# Reading the interface of a minibinder against LAAC

The target is LAAC from Viridibacillus.

Target sequence: MAEVKTVVEKLKLQKYERKVVLNMPDHVTELDELEFDKNFEAENYDLVFAFVFSLNEFTALLKEIVEQNRVKDNGYLFVAYPKKNNKEYTEYIERDTLFPAISPDDDGYVLNSTMKFARMVSFNDTFTVVGIKNEVKKVKKSTTSKASQRVSDYVNRIPDIQQYLSNQKEILDFYNALTPGYQRDWARFVYSAKRIETQEKRLSEMAEILSEGFKTMNLYRANKK

Starting binder: SLLDRLFDRFGMTEEMREEFLKFADKMGPSGSLTNIVILIRIFLADLVPNPDYELEDYVNEFQ

Computed backbone of the complex, before any changes:
Amino acid sequence: MAEVKTVVEKLKLQKYERKVVLNMPDHVTELDELEFDKNFEAENYDLVFAFVFSLNEFTALLKEIVEQNRVKDNGYLFVAYPKKNNKEYTEYIERDTLFPAISPDDDGYVLNSTMKFARMVSFNDTFTVVGIKNEVKKVKKSTTSKASQRVSDYVNRIPDIQQYLSNQKEILDFYNALTPGYQRDWARFVYSAKRIETQEKRLSEMAEILSEGFKTMNLYRANKK
Amino acid sequence: SLLDRLFDRFGMTEEMREEFLKFADKMGPSGSLTNIVILIRIFLADLVPNPDYELEDYVNEFQ
Repeated sequence: MAEVKTVVEKLKLQKYERKVVLNMPDHVTELDELEFDKNFEAENYDLVFAFVFSLNEFTALLKEIVEQNRVKDNGYLFVAYPKKNNKEYTEYIERDTLFPAISPDDDGYVLNSTMKFARMVSFNDTFTVVGIKNEVKKVKKSTTSKASQRVSDYVNRIPDIQQYLSNQKEILDFYNALTPGYQRDWARFVYSAKRIETQEKRLSEMAEILSEGFKTMNLYRANKK
Repeated sequence: SLLDRLFDRFGMTEEMREEFLKFADKMGPSGSLTNIVILIRIFLADLVPNPDYELEDYVNEFQ
């Protein structure tokens, strides 16, 4: 406990002008020094801090925040949920379910909004807090000379990978068993290269990596050290 | 490698790295640095004391 900042200090919660704290348990005292509404009394806030006890509550809250624009520009949403091994609640959110439920895009934004996954910290021994900031997306550069790095832009190139692998049945079967996210990531890796020679080199690298049972370049590199 | 540097930056032991790779395999990776950083942070949430930092700072460090 020595030298631990309070959660108010750690998250700099005093800086937000209009605050709401939702569903705070009666015995939680870490936020007592703040002034806040206990329910939405305004259409939006600089800070929304919510306690949830299930993944369904988390996702329902996130949907409302986004759809109703509850967090002002440059404001923050913090969502506290019980840790897996907490001593107070039987409820918790499992690590393996959180990322699919949030589903951030390539830049960390959720639900096609300006809300961005920004931090994850301990609130206390019972709760973990996810911070999601309302940050205006950077304007995407429109340049005719620079290939996109977005994986979704390469969905139409998946058949070209399959054709390349057509004479390598085991590798083709492995590639086809990948989820669409992995398939698109490989297509981006190969076809975001401008030169055909580079694309051909990347196809060969891809085939080698897939033949060793790795789903991505990064997992291959991490395992080969 | 970039991933090894990220693992070092987050203070991950060899056991944590092996378990992270299994975790990441289940999640279906993005090719983005941002999503790899998010996955590492979610993976570590119950395993290590949680330092207070902005994930964007880590992403910017490695771009």

All structures and binding effects here are computational predictions, not measurements.

## 1. N35Q

Binder N35, in helix 3, rests against target F99. Lengthening it to glutamine is predicted to stabilize the complex, and this design becomes the current lead. Q35 keeps that contact, adds target D105 and D106, and hydrogen-bonds to the backbone of P104. The extra methylene probably brings the amide within reach of this loop.

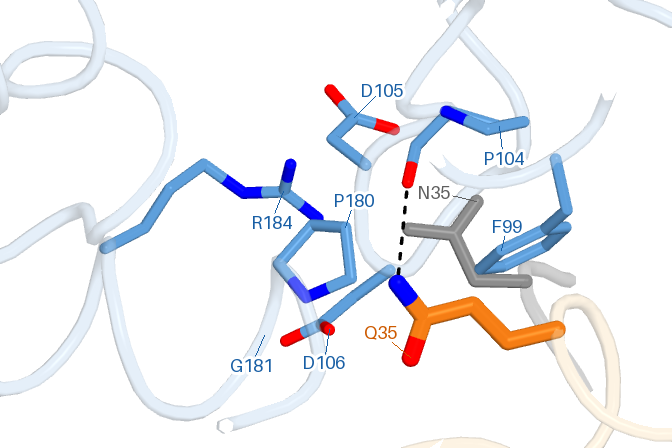
N35Q, with the old side chain gray, the new one orange, and target residues including F99, P104, D105 and D106 blue. Throughout, dashed lines are the polar contacts of just the one model drawn; a bond that most other predictions lack is treated as absent in the text.

## 2. N50R

Arginine replaces N50, a binder loop residue that touches target S122 and hydrogen-bonds to its backbone. The design is expected to be a weaker binder than the current lead. R50 finds no lasting partner, suggesting that the short amide fits where a long, charged chain does not.

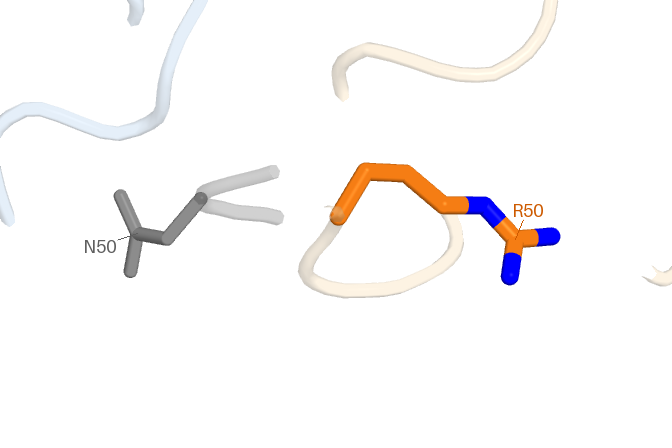
N50R, with the old binder overlaid on the new pose.

## 3. A24K

A24, in binder helix 2, has no consistent target contact. Swapping it for lysine leaves predicted binding about the same, so the current lead stands. K24 also engages nothing, which likely explains the indifference.

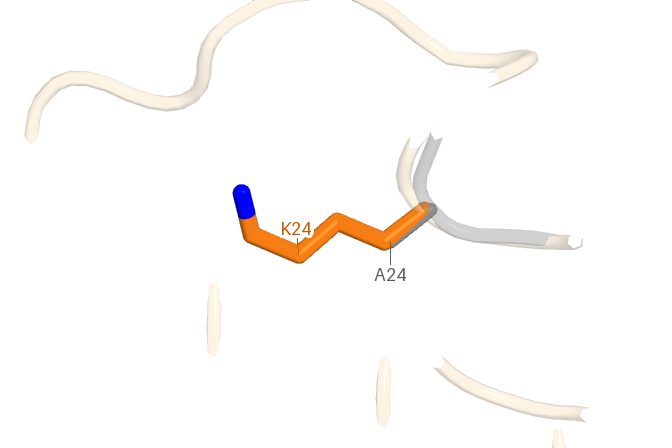
A24K, with the old binder superposed on the new pose.

## 4. F43I

Binder F43, in helix 3, lies against target R95 and hydrogen-bonds to it through its own backbone. With isoleucine here, the design is predicted to bind more weakly. I43 still touches the arginine, but the hydrogen bond goes, as does binder I42's contact with it, although binder E19 gains a salt bridge there. The swap may disturb how this helix sits.

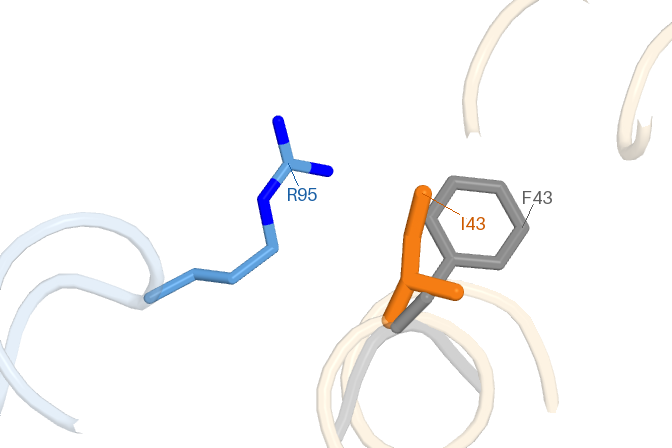
F43I beside target R95.

## 5. L55M

Methionine replaces binder L55, which leans on target A118 from helix 4 and shares a backbone hydrogen bond with it. The swap is predicted to destabilize the complex. M55 keeps both interactions and adds target F117 and R119, while binder I42 loses touch with F117. The contacts offer no clear explanation.

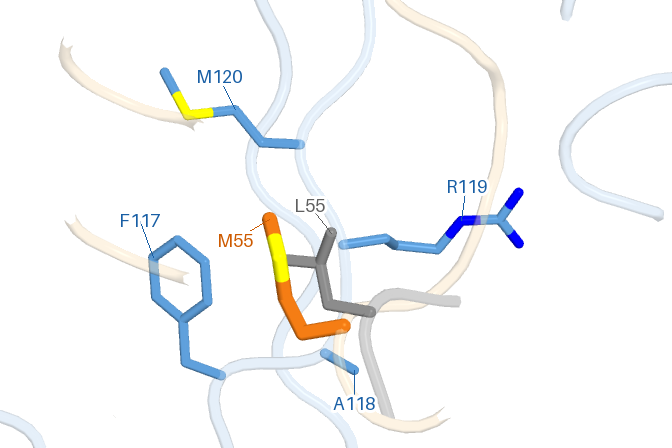
L55M alongside target F117, A118, R119 and M120.

## 6. L2R/Q35N/D46E/E56D

In the binder, L2 of helix 1 has no regular partner, Q35 holds the target's P104 loop, D46 of helix 3 grazes target K83 and T128, and E56 of helix 4 sits near the like-charged target E135. Together, the swaps are predicted to weaken binding.

R2 stays unengaged, and N35 retreats to target F99 alone. E46 meets target K83 and K84, bonding to the latter's backbone, while D56 forms a salt bridge with target K116 but remains near E135. Undoing the first design's swap is a plausible cause, though the effects cannot be separated.

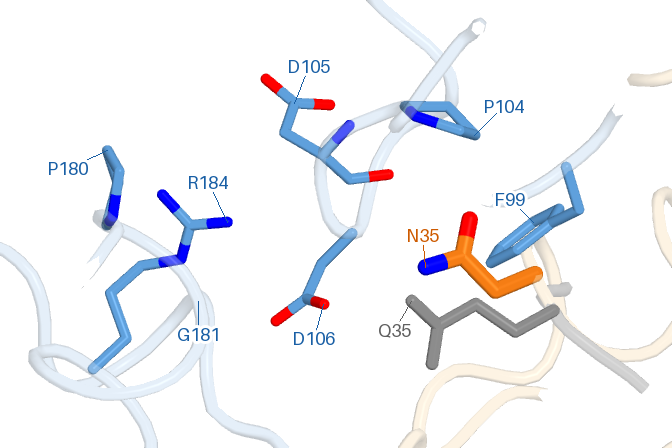
The Q35N swap near target F99, P104, D105 and D106.

## 7. G28K

Binder G28, a loop residue that brushes target T179, becomes lysine. Predicted stability is essentially unchanged, and glycine stays. K28 makes no persistent contact, and the pose shifts, with new hydrogen bonds elsewhere perhaps offsetting lost packing.

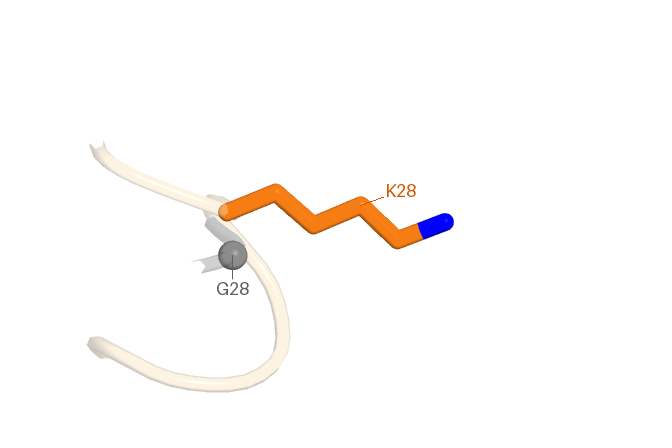
G28K, with the old binder laid over the new pose.

## 8. A45T

Binder A45 touches target M120 from helix 3. Threonine is expected to bind about as well and is not kept. It meets the same methionine, and its added hydroxyl and methyl apparently find nothing more.

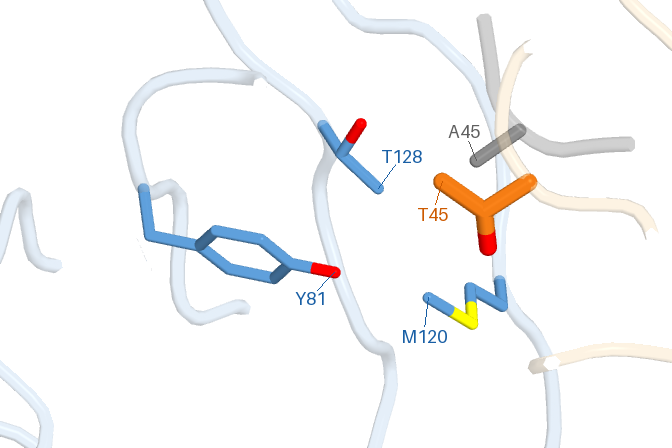
A45T with target Y81, M120 and T128.

## 9. T34Y

Tyrosine replaces binder T34, which sits in helix 3 against target D106 and D107. This design is predicted to bind more tightly and takes over as the current lead. Y34 extends across target D107, G108 and K116 and hydrogen-bonds to the backbone of F117. The ring's reach and broad surface probably account for the gain.

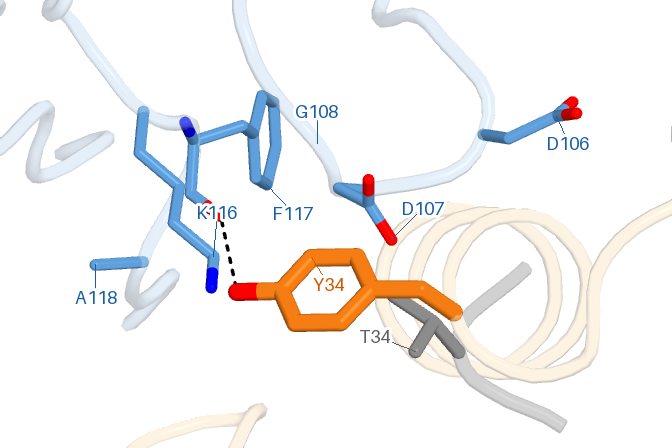
T34Y among target D106, D107, G108, K116 and F117.

## 10. I36V

Binder I36, in helix 3, only skims target N218. Trimming it to valine makes no appreciable difference to predicted binding, so isoleucine remains. V36 loses the glancing contact, which presumably contributes little.

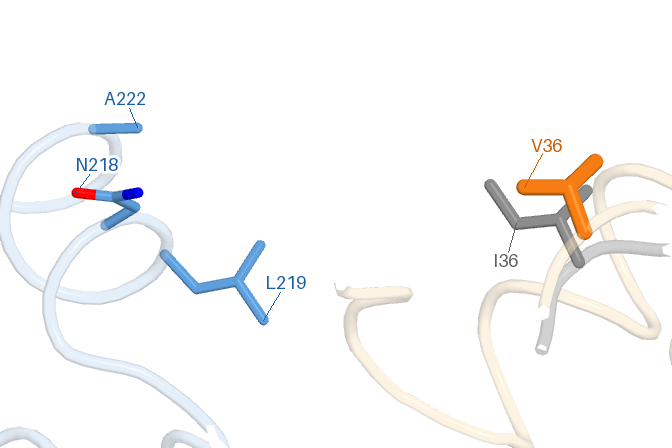
I36V near target N218, L219 and A222.

## 11. D25N

This swap neutralizes binder D25, which forms a salt bridge from helix 2 to target K215. The complex is predicted to be about as stable, and the current lead holds. N25 lets go of the lysine, so that ion pair seems dispensable.

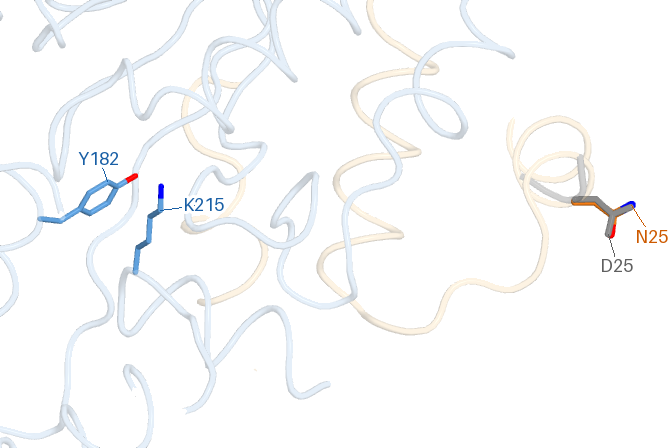
D25N with target Y182 and K215.

## 12. Y34A

Binder Y34, which spans target D107, G108 and K116 and bonds to the F117 backbone, is cut to alanine. A weaker binder is expected. Of those partners, A34 retains only D107, supporting the idea that tyrosine's reach helps in this setting.

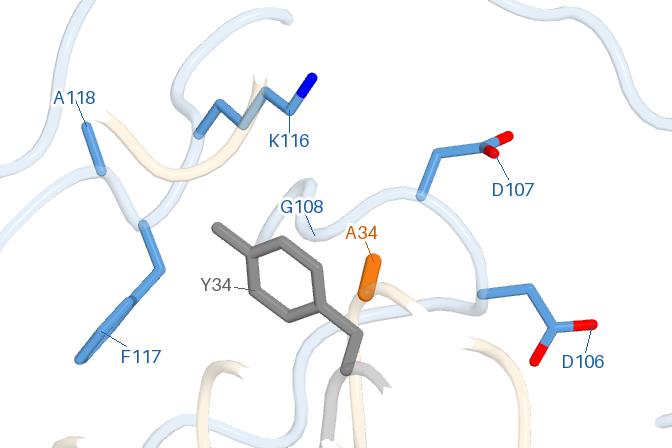
Y34A among target D106, D107, G108, K116 and F117.

## 13. Q35W

Tryptophan replaces binder Q35, which contacts target F99, D105 and D106 and now hydrogen-bonds to the backbones of both P104 and D105. The swap is predicted to destabilize the complex. W35 still touches target F99 and D106 but makes neither hydrogen bond. Taken with asparagine's result, this suggests that a well-placed amide matters more than bulk.

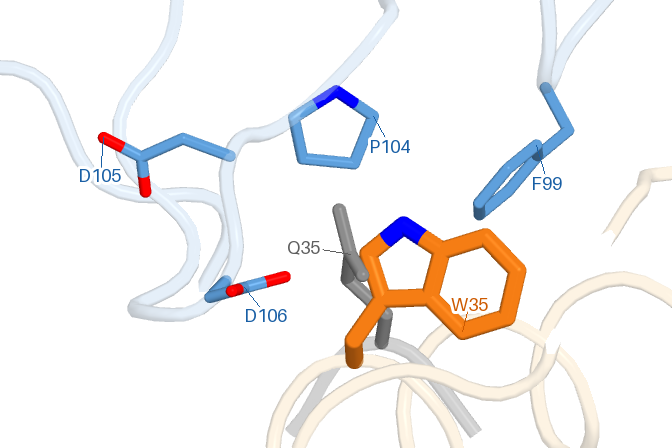
Q35W against target F99, P104, D105 and D106.

## 14. R41M

Binder R41, in helix 3, touches target M120 and hydrogen-bonds to its backbone. The methionine version is expected to be a stronger binder and becomes the current lead. M41 lies across target F117, R119 and M120, where an uncharged, flexible chain probably suits the hydrophobic surface and neighboring positive charge. Elsewhere, binder D46 gains a salt bridge to target R95, while binder Y34 and F43 lose their hydrogen bonds to the target.

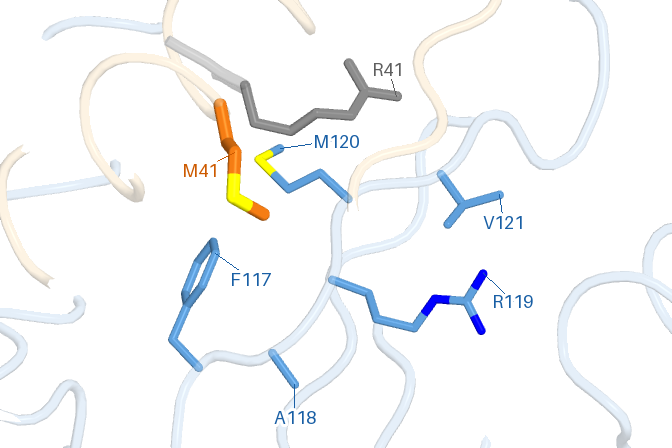
R41M beside target F117 through V121.

## 15. I42F

Phenylalanine replaces binder I42, which nestles from helix 3 against target L98, F99 and M120. Predicted binding hardly moves, and isoleucine is retained. F42 adds target I102 and F117, but binder Q35 loses packing against target F99 and D106. The patch seems to accept a ring at some cost nearby.

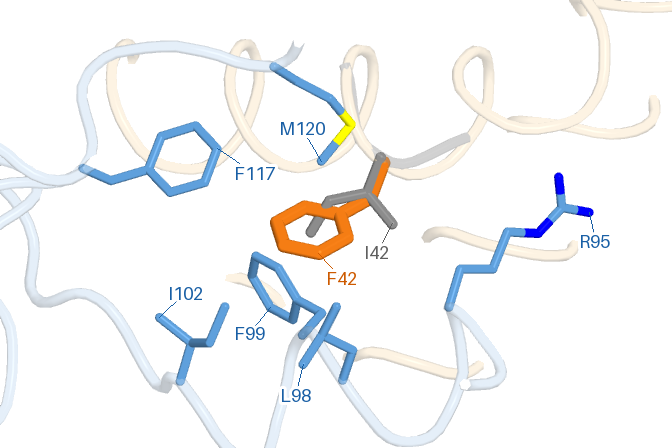
I42F among target L98, F99, I102, F117 and M120, with the old binder overlaid on the new pose.

## 16. P49S

Binder loop residue P49 hydrogen-bonds through its backbone to target K83. Serine is predicted to be neutral and is not carried forward. S49 makes the same bond, which evidently does not require the proline ring.

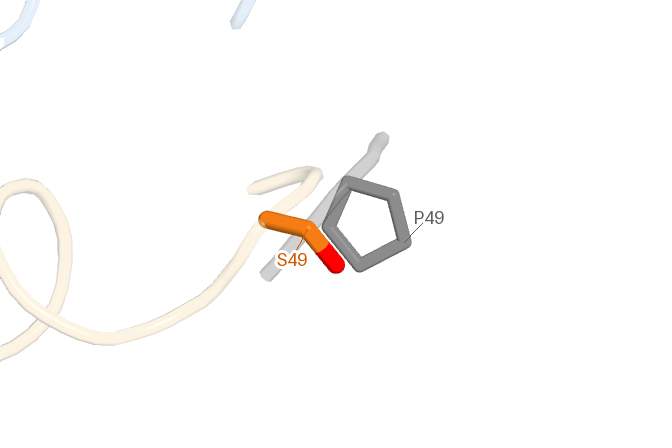
Close-up of P49S.

## 17. D46P

Proline replaces binder D46, now packed and ion-paired with target R95. The design is expected to bind much like the current lead, which stays. P46 touches the arginine without a salt bridge, while binder F43 regains its backbone hydrogen bond to it, possibly compensating.

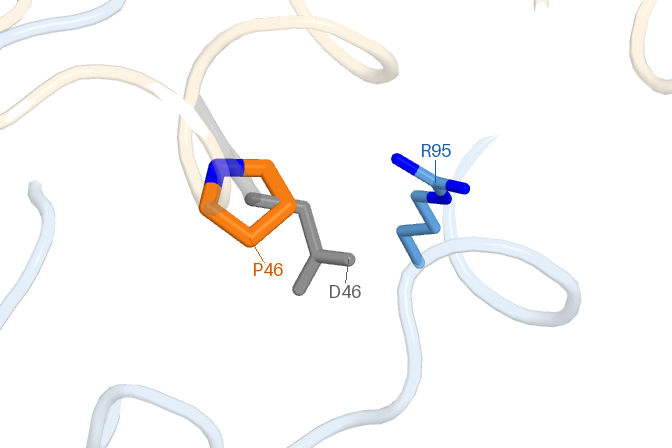
D46P beside target R95, with the old binder superposed on the new pose.

## 18. A24K/Y34T/F43V/D46E

Before these swaps, binder A24 has no stable partner, Y34 touches target D106, D107 and K116, and binder F43 and D46 both meet target R95, the latter through a salt bridge. The combination is predicted to bind more tightly and becomes the current lead.

K24 remains free, T34 keeps only target D107, and V43 still touches target R95. E46 preserves the salt bridge and adds a hydrogen bond to that arginine's backbone, while binder E19 also pairs with it. Fuller engagement of target R95 may outweigh the lost tyrosine contacts, but no single swap can take the credit.

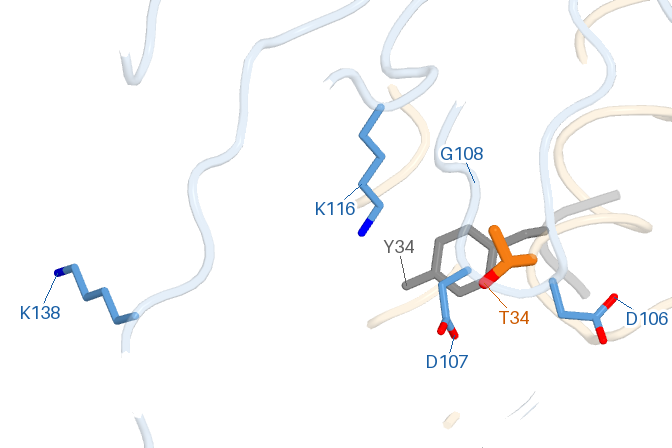
The Y34T swap near target D106, D107, G108 and K116.

## What LAAC wants from a binder

Design 18 is the best overall and is predicted to bind far more tightly than the start, from which it differs by A24K/N35Q/R41M/F43V/D46E.

Final binder: SLLDRLFDRFGMTEEMREEFLKFKDKMGPSGSLTQIVILIMIVLAELVPNPDYELEDYVNEFQ

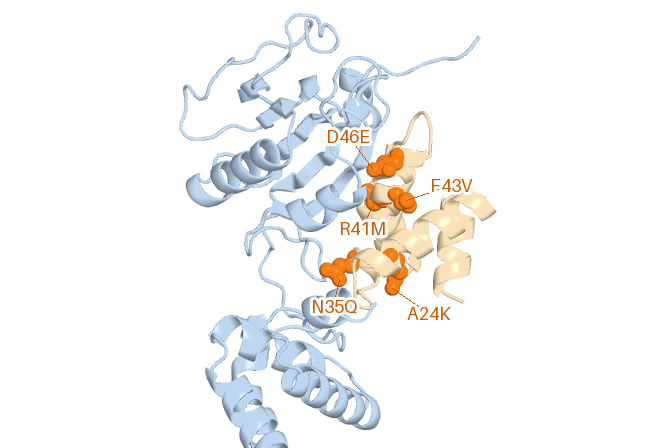
The final complex, with the target pale blue, the binder pale orange and side chains that differ from the start as orange spheres.

The predictions favor a hydrophobic face on helix 3, with binder I38, L39, M41, I42 and A45 covering the patch around target F99, F117 and M120. Methionine is preferred to arginine at position 41. Beside this face, binder position 35 does best with glutamine, whose amide reaches the target's P104 backbone.

The favored design surrounds target R95 with packing from binder F23, I42 and V43 and acidic side chains at 19 and 46. Binder P51, Y53 and L55 pair backbone to backbone with target S122, M120 and A118. At binder position 34, tyrosine helps as a single swap, though threonine serves in the final combination.

The predictions argue against asparagine or tryptophan at binder position 35, alanine in place of tyrosine at 34, arginine at 50 and methionine at 55. Isoleucine at 43 is also disfavored, even though valine is accommodated alongside other swaps. The single swaps tried at peripheral positions 24, 25, 28, 36 and 49 bring no predicted gain.